# Mutating a nanobody against an ASCH domain-containing protein

The target is an ASCH domain-containing protein from unclassified Roseateles.

Target sequence: MDPNSEFALDQSFTALAVLSPAGKLIAQGRHRLELRSWCPPQLPLRDLLIIESRRQVASEDQLDPEAAGVALVDVLSVEPWPSAPGMYGWRLGNVRPITPKLSPLPARGGLYTICLSSLAETAVT

Starting nanobody, numbered sequentially along the chain: QVQLVESGGGLVQVGGSLRLSCVVSGSTPDNPDMGWYRQAPGKRREMVADIFSKDDKDYAGSVKGRFTISRDNAKKTSYLQMNNVKPEDTGVYYCRLYEIPGYWGQGTQVTVSS

Co-folded model of the target and the binder:
Amino acid sequence: MDPNSEFALDQSFTALAVLSPAGKLIAQGRHRLELRSWCPPQLPLRDLLIIESRRQVASEDQLDPEAAGVALVDVLSVEPWPSAPGMYGWRLGNVRPITPKLSPLPARGGLYTICLSSLAETAVT
Amino acid sequence: QVQLVESGGGLVQVGGSLRLSCVVSGSTPDNPDMGWYRQAPGKRREMVADIFSKDDKDYAGSVKGRFTISRDNAKKTSYLQMNNVKPEDTGVYYCRLYEIPGYWGQGTQVTVSS
């Protein structure tokens, strides 16, 4: 799938914020696991937009308005993480890097929705 | 298990320098991805500098040109050289290994005084 063709005008994505440099590492295929103390509402979670923030965004009322979209992924499975009780490992796959990254985009805690407009024009740059 | 111990923090005058160290013990990759973060009072934890397995580096804009990240893989140590420090550099500094999720040490306090 051509990453640029996925970002048509007025397209909505479920998004997950990660703290730098996790987004870069996910986009490069070096990290395929994300830890959270909560689970996605259903699996598989397809076309999850990874938003990388330079500042920690841990709760739903925290915001970084200057973050960046760096990859689309699918969350294939979620497993309890044995060495960190109360934590779940989200197994990521089907990594589709976004180059150049989409900036600025807001980073928020939890799963949230981003509506991207004029993305095909933005993704060319 | 893996442990990270930050050191080198303390009181420093504006314009001065400090060198922070992070010693890693336990089983780790040969060239781990590592980084430094900081948290000022009343602020959120933020990235300061990263060093990756190919020795490429990234810096927060507020520290670029003043701070230098480096490492000595033989000693399993990461360094953050802080030059020309400013009051806004005050905070607790943490190092991380990026291959091992969820690890935050206790950090080392840096206080910049006028």

All structures and outcomes here are computed predictions, and none has been checked by experiment.

## The CDR loops around target Arg30, Arg54 and Pro21

The first candidate changes binder Asp33 to Met, replacing a CDR1 residue that forms a salt bridge with target Arg30. Predicted binding is weaker than for the starting design, which remains the running best. The model cannot place the mutant reliably, probably because neutral methionine offers the arginine no countercharge.

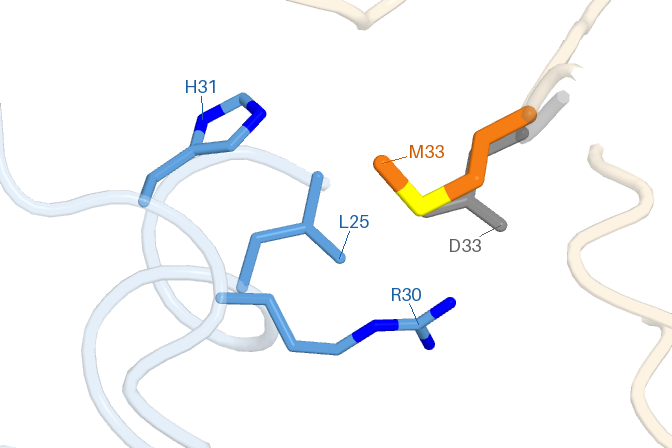
Asp33 to Met near target Leu25, Arg30 and His31, with the old side chain gray, the new one orange and target residues blue. In every panel, a dashed line is a polar contact in that particular model; the discussion ignores those that don't recur across predictions.

Next comes Ile100 to Val in CDR3, where the isoleucine has no consistent contact with the target. The modelled interaction is essentially unchanged, and the starting design stays. Valine makes no lasting contact either, so in this pose the missing methyl group seems to matter little.

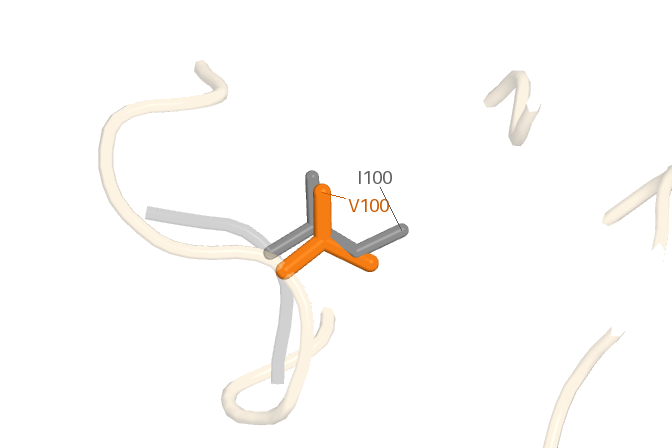
Ile100 to Val, with no target residue near enough to draw.

Asp33 to Ile returns to the partner of target Arg30. The predicted loss is large. No dependable complex emerges, and a branched hydrocarbon is presumably a poor neighbor for the arginine's positive charge.

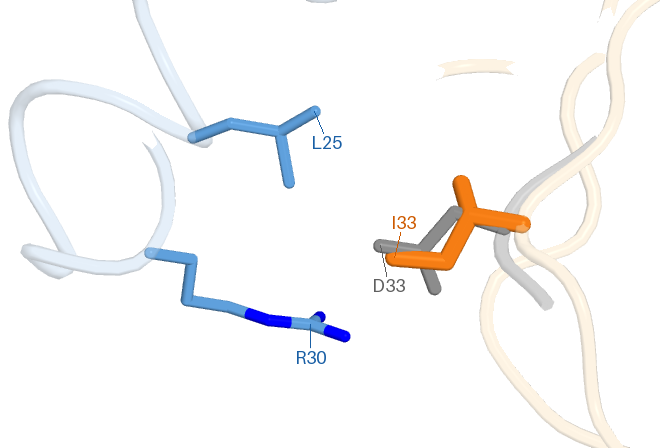
Asp33 to Ile, laid onto the earlier pose beside target Leu25 and Arg30.

In CDR2, Asp58 to Tyr replaces a residue that pairs with target Arg54. By the model, this candidate is much less likely to bind. Its position on the target is uncertain, which suggests that an aromatic ring cannot stand in for the salt bridge.

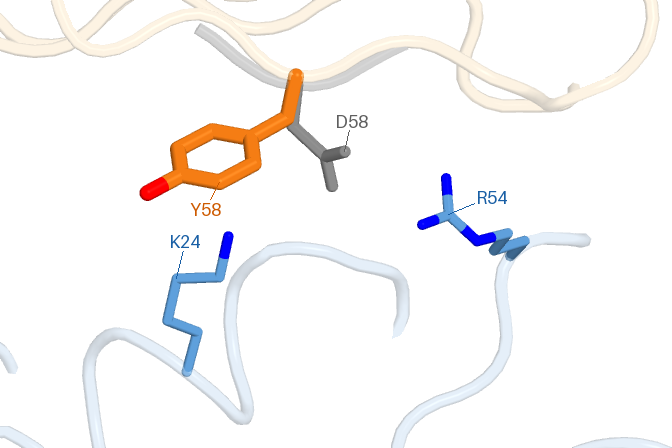
Asp58 to Tyr, laid onto the earlier pose near target Lys24 and Arg54.

Asp33 to Ser puts a small polar side chain in place of the one bridging to target Arg30. Predicted binding weakens, again without a trustworthy pose. Three neutral replacements of different shapes have now lost ground, pointing to the negative charge as the useful feature.

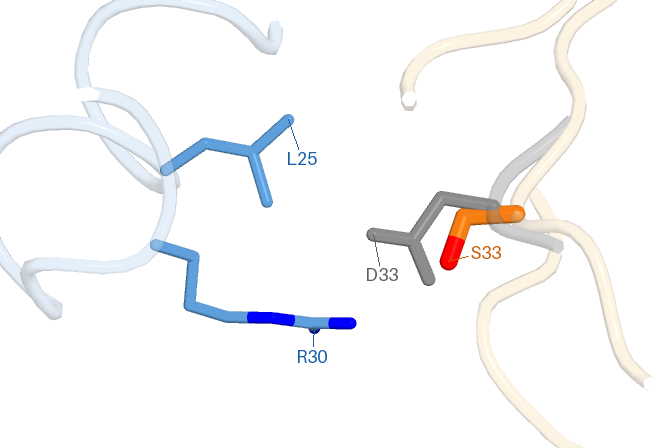
Asp33 to Ser, laid onto the earlier pose beside target Leu25 and Arg30.

Tyr98 to Trp alters a CDR3 residue that rests against target Pro21 and Leu25 and makes a backbone hydrogen bond with His31. The modelled interaction gets much weaker. The complex is too uncertain to yield contacts, though the double ring may be too bulky here.

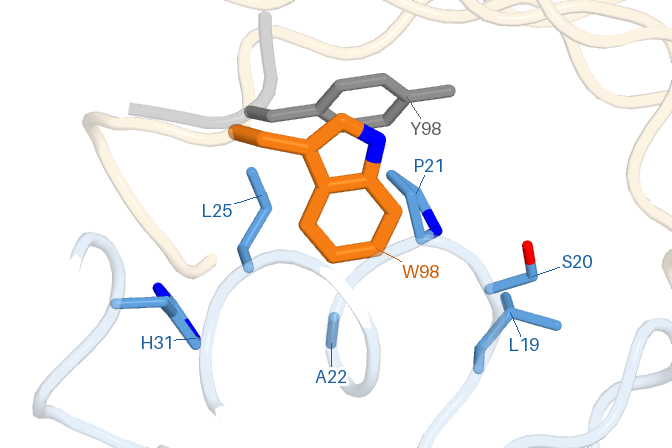
Tyr98 to Trp among target Leu19, Ser20, Pro21, Ala22, Leu25 and His31.

Tyr98 to Thr puts a smaller residue against the same target Pro21, Leu25 and His31. This brings a large predicted loss, and the starting design is still the running best. With no reliable pose, one can only infer that short, branched threonine does not reach far enough across the patch.

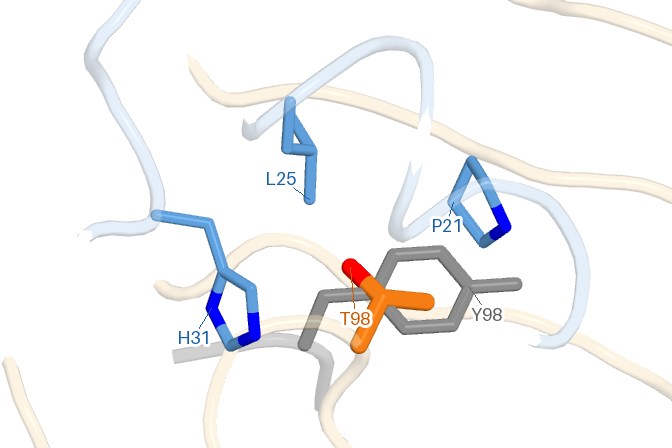
Tyr98 to Thr near target Pro21, Leu25 and His31.

## CDR3 and the surface around target His31

Gly102 to Ser changes a CDR3 residue with no regular target contact. Predicted binding is stronger, and this candidate becomes the running best. Serine also stays off the target, but binder Ile100 now lies against target His31, and binder Tyr59 gains a backbone hydrogen bond with target Arg54. The effect is probably indirect: serine is less flexible than glycine and may favor a loop shape that brings Ile100 to the surface.

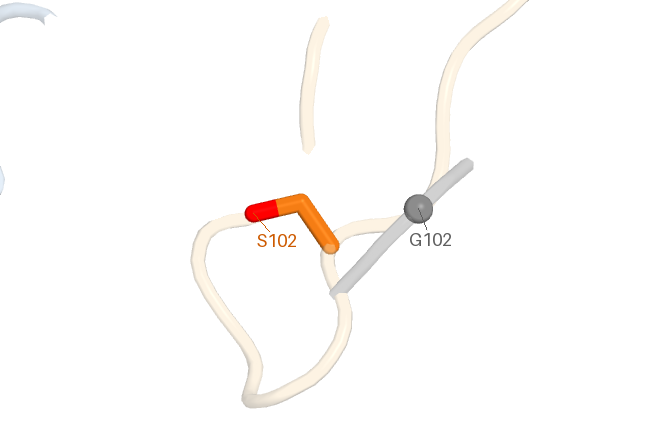
Gly102 to Ser, with the old binder laid onto the new pose and no target residue close enough to draw.

Ile100 to Val is now tried with Ser102 present, where the isoleucine touches target His31, Leu33, Leu35 and Trp81. Predicted binding falls sharply, so the mutation is dropped. The model finds no convincing placement. Trimming the side chain may cost packing in this particular loop arrangement, and the contrast with the earlier attempt shows how much a mutation depends on its background.

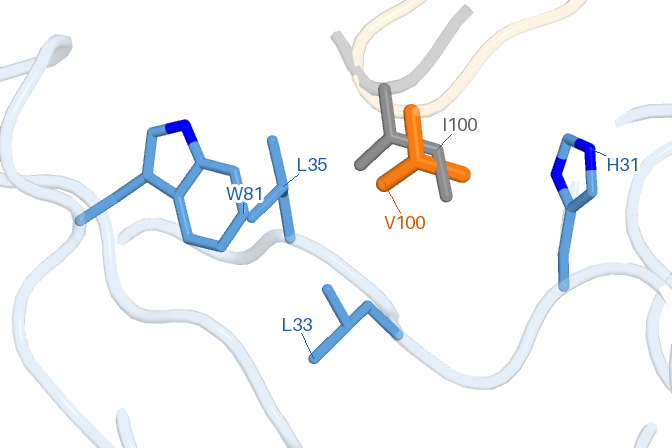
Ile100 to Val beside target His31, Leu33, Leu35 and Trp81.

The next candidate combines Asp33 to Ala, Ser53 to Leu and Pro101 to Glu. Asp33 bridges to target Arg30, Ser53 in CDR2 only grazes that arginine, and Pro101 in CDR3 sits on target Leu35. Together they give a large predicted loss and an unresolved pose. Removing a salt bridge and putting a charge beside leucine could both hurt, but their effects cannot be separated.

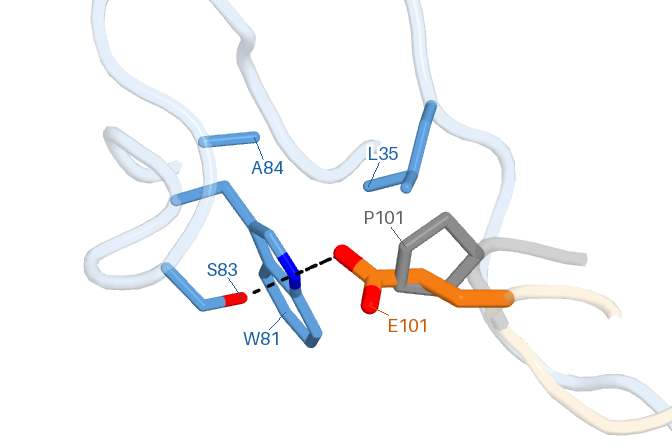
Pro101 to Glu, one of the three mutations, near target Leu35, Trp81, Ser83 and Ala84.

Tyr98 to Gln acts on a tyrosine that, in the running best, packs only against target Pro21. The predicted gain is large, and Gln98 is carried forward with Ser102. Glutamine keeps the Pro21 contact and restores the backbone hydrogen bond with target His31, while binder Trp104 settles against target Leu19. A long, flexible side chain may let the loop seat more easily, although the changed background prevents a direct comparison with tryptophan and threonine.

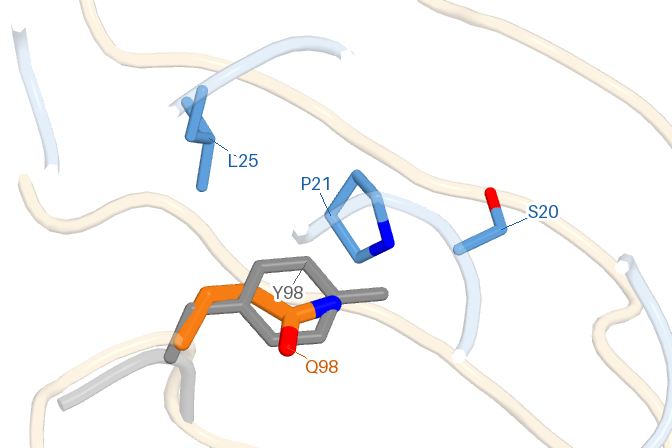
Tyr98 to Gln beside target Ser20, Pro21 and Leu25.

## The patches at target Pro21 and Leu35

Asp50 to Phe, Gln98 to Tyr and Ile100 to Val arrive together. Asp50 in CDR2 and Gln98 both touch target Pro21, Gln98 also has its backbone bond with His31, and Ile100 covers target His31, Leu33 and Leu35. The modelled interaction gets stronger, making this the running best.

Phe50 lies against target Pro21, and Val100 keeps Leu33 and Leu35. Tyr98 now spreads over target Pro21, Ala22, Leu25 and His31, hydrogen bonding to the histidine. Binder Met47 and Trp104 lose their packing with target Arg54 and Leu19, respectively. An aromatic ring plausibly suits proline's nonpolar face better than a carboxylate does. Still, no candidate isolates Phe50, so the gain belongs to the combination, which includes two substitutions that were unfavorable in earlier comparisons.

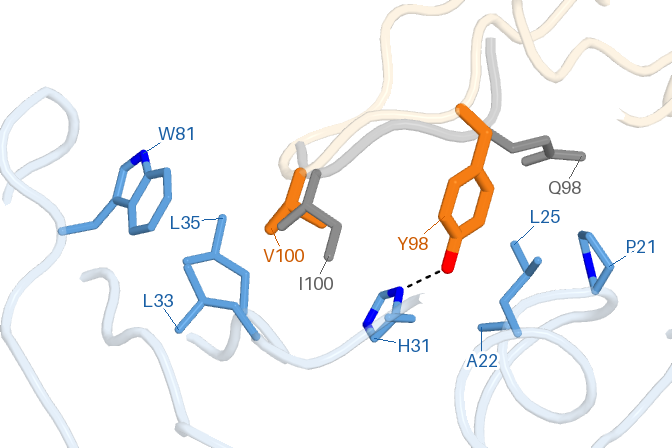
Gln98 to Tyr and Ile100 to Val, with target Pro21, Ala22, Leu25, His31, Leu33, Leu35 and Trp81.

Another candidate carries Ser53 to Lys, Val100 to Gly and Pro101 to Val. Beforehand, Ser53 skims target Arg30, Val100 contacts Leu33 and Leu35, and Pro101 contacts Leu35 and Trp81. The model rates it less likely to bind, and it is set aside. Lys53 hardly meets Arg30, and Gly100 only brushes target His31 and Leu33. Val101 covers target Leu33, Leu35 and Trp81, but binder Tyr98 leaves target Pro21. Lost nonpolar packing and a looser loop are possible causes, though no single mutation can be blamed.

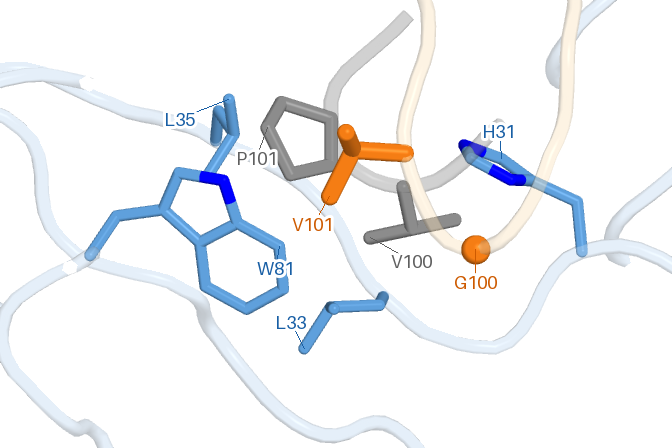
Pro101 to Val and Val100 to Gly near target His31, Leu33, Leu35 and Trp81, with the old binder laid onto the new pose.

## CDR2, CDR3 and the target segment from Leu19 to His31

Asp58 to Tyr is tested on the current running best, where the aspartate's salt bridge is with target Lys24. A large predicted loss follows. Tyrosine makes only glancing contact with the target's Ser20, Glu52 and Lys101. Both backgrounds thus suggest that position 58 benefits from a negative charge, whether its partner is Arg54 or Lys24.

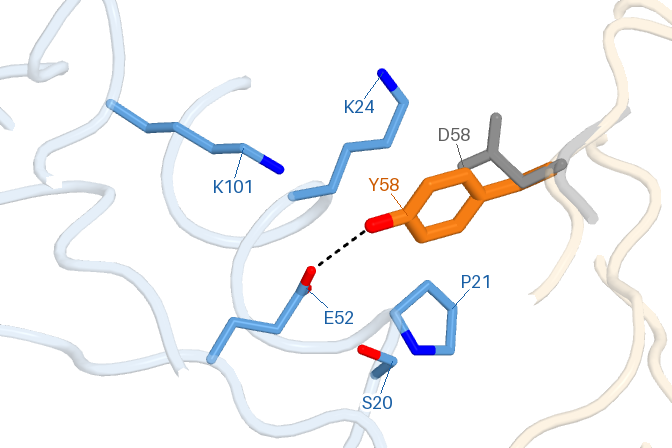
Asp58 to Tyr near target Ser20, Pro21, Lys24, Glu52 and Lys101.

Tyr98 to Leu replaces the ring that covers target Pro21, Ala22, Leu25 and His31 and hydrogen bonds to His31. Predicted binding holds about level, and the running best keeps its tyrosine. Leucine touches all four residues without the hydrogen bond, while binder Val100 picks up target His31 and binder Trp104 regains target Leu19. Neither the ring nor that bond appears essential when packing is preserved.

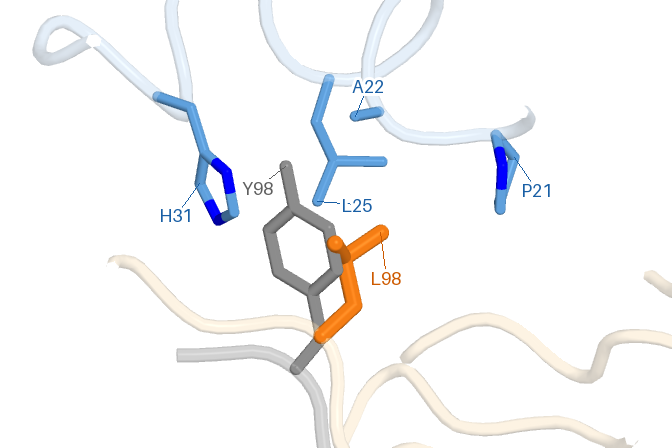
Tyr98 to Leu against target Pro21, Ala22, Leu25 and His31.

Ser53 to Tyr, Tyr98 to Leu and Val100 to Ile are then combined. The old residues respectively graze target Arg30, cover the Pro21 patch, and touch Leu33 and Leu35. There is no clear predicted gain or loss, so the running best stands. Tyr53 leans on target Arg30, Leu98 keeps the patch without the hydrogen bond, and Ile100 adds His31. Binder Asp58 gains a salt bridge with target Arg54, and binder Trp104 meets target Leu19. The contacts do not explain why these additions bring no benefit.

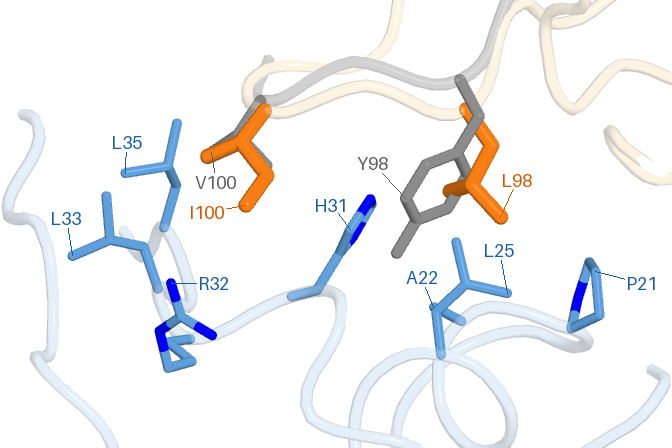
Tyr98 to Leu and Val100 to Ile, with target Pro21, Ala22, Leu25, His31, Arg32, Leu33 and Leu35.

Arg96 to Trp, at the base of CDR3, changes a residue in only light contact with target Leu19, Ser20 and Pro21. The modelled interaction becomes far weaker. Tryptophan finds no persistent target contact, and binder Tyr98 loses target Pro21. Binder Arg45 gains packing with target Gln56 and binder Ser53 a hydrogen bond to target Arg30, evidently without compensating. The rigid ring may disturb how neighboring binder residues sit.

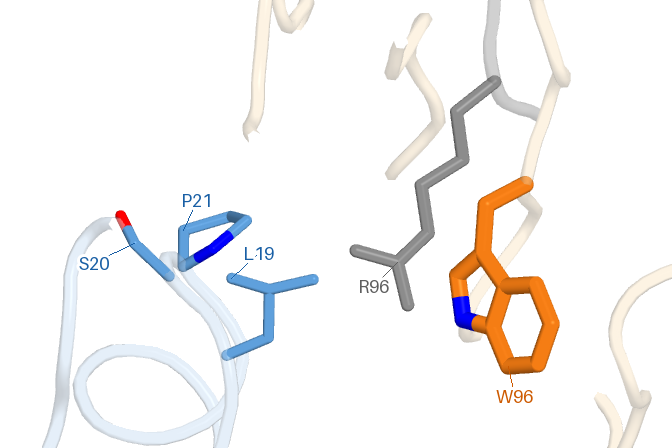
Arg96 to Trp near target Leu19, Ser20 and Pro21.

Ser53 to Gly, Asp58 to Gly and Pro101 to Asn replace a faint contact with target Arg30, the salt bridge with Lys24, and packing against Leu35 and Trp81. This candidate is far less likely to bind, by the model, and has no well-defined pose. Losing the charge at 58 fits the earlier results, but a polar amide on a nonpolar patch or the added flexibility could also contribute.

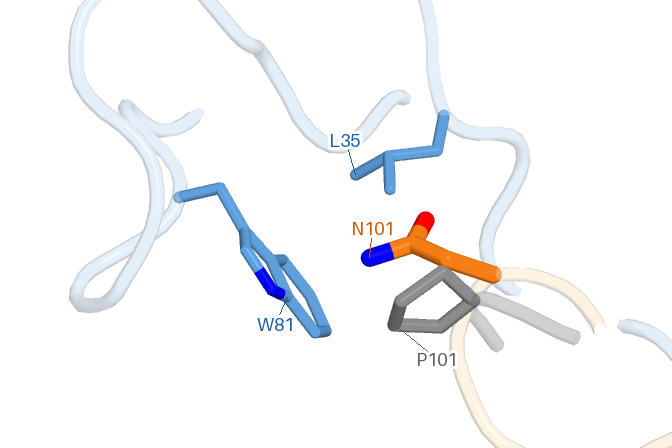
Pro101 to Asn, laid onto the earlier pose beside target Leu35 and Trp81.

Ser53 to Gly also appears with Val100 to Leu and Pro101 to Ile. The serine is marginally in touch with target Arg30, the valine lies on Leu33 and Leu35, and the proline on Leu35 and Trp81. Predicted binding is weaker, leaving the running best in place. Gly53 stays marginal and Ile101 keeps the proline's partners, but Leu100 scarcely reaches target Leu33. Binder Phe52 and Tyr98 both lose target Pro21, while new hydrogen bonds form to target His31 and Glu34. Together the mutations seem to shift the loops, trading packing for less useful polar contacts.

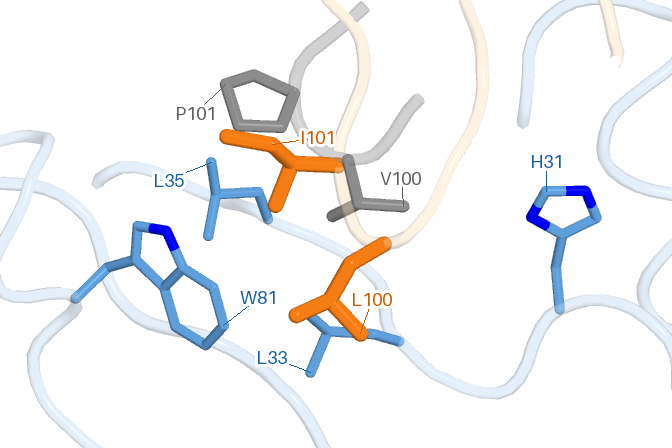
Pro101 to Ile and Val100 to Leu beside target His31, Leu33, Leu35 and Trp81.

## What the target asks of a binder

The best design overall carries Asp50 to Phe, Ile100 to Val and Gly102 to Ser. Its interface is confidently modelled, and its predicted binding is much stronger than that of the starting nanobody.

Its sequence is: QVQLVESGGGLVQVGGSLRLSCVVSGSTPDNPDMGWYRQAPGKRREMVAFIFSKDDKDYAGSVKGRFTISRDNAKKTSYLQMNNVKPEDTGVYYCRLYEVPSYWGQGTQVTVSS

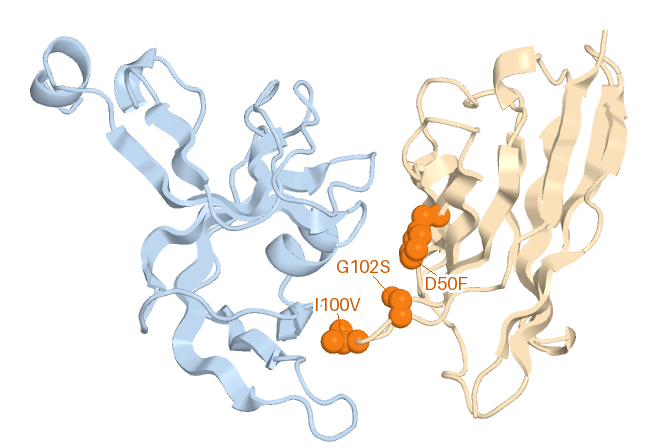
The whole final complex, with the target pale blue, the binder pale orange and side chains that differ from the start as orange spheres.

The predictions favor negative charges at binder positions 33 and 58, facing target Arg30 and Lys24 or Arg54. Between them, binder Phe50, Phe52 and Tyr98 cover target Pro21 and its neighbors. Position 98 also accepts leucine, and glutamine does well in one background. Binder Val100 and Pro101 supply compact nonpolar packing against target Leu33, Leu35 and Trp81, with the choice of valine or isoleucine at 100 depending on context. Serine is favored over glycine at 102, probably for loop shape.

The binder's framework contributes too, though it goes untested: Tyr37 meets target Leu19 and Ser20, and Arg44 through Met47 contact target Arg54 to Gln56, Gln62 and Leu63, partly through backbone hydrogen bonds.

The predictions argue against neutral residues at 33 or 58, tryptophan at 96, and tryptophan or threonine at 98. Less certainly, since the evidence comes from combined mutations, they discourage glycine or leucine at 100 and replacing Pro101.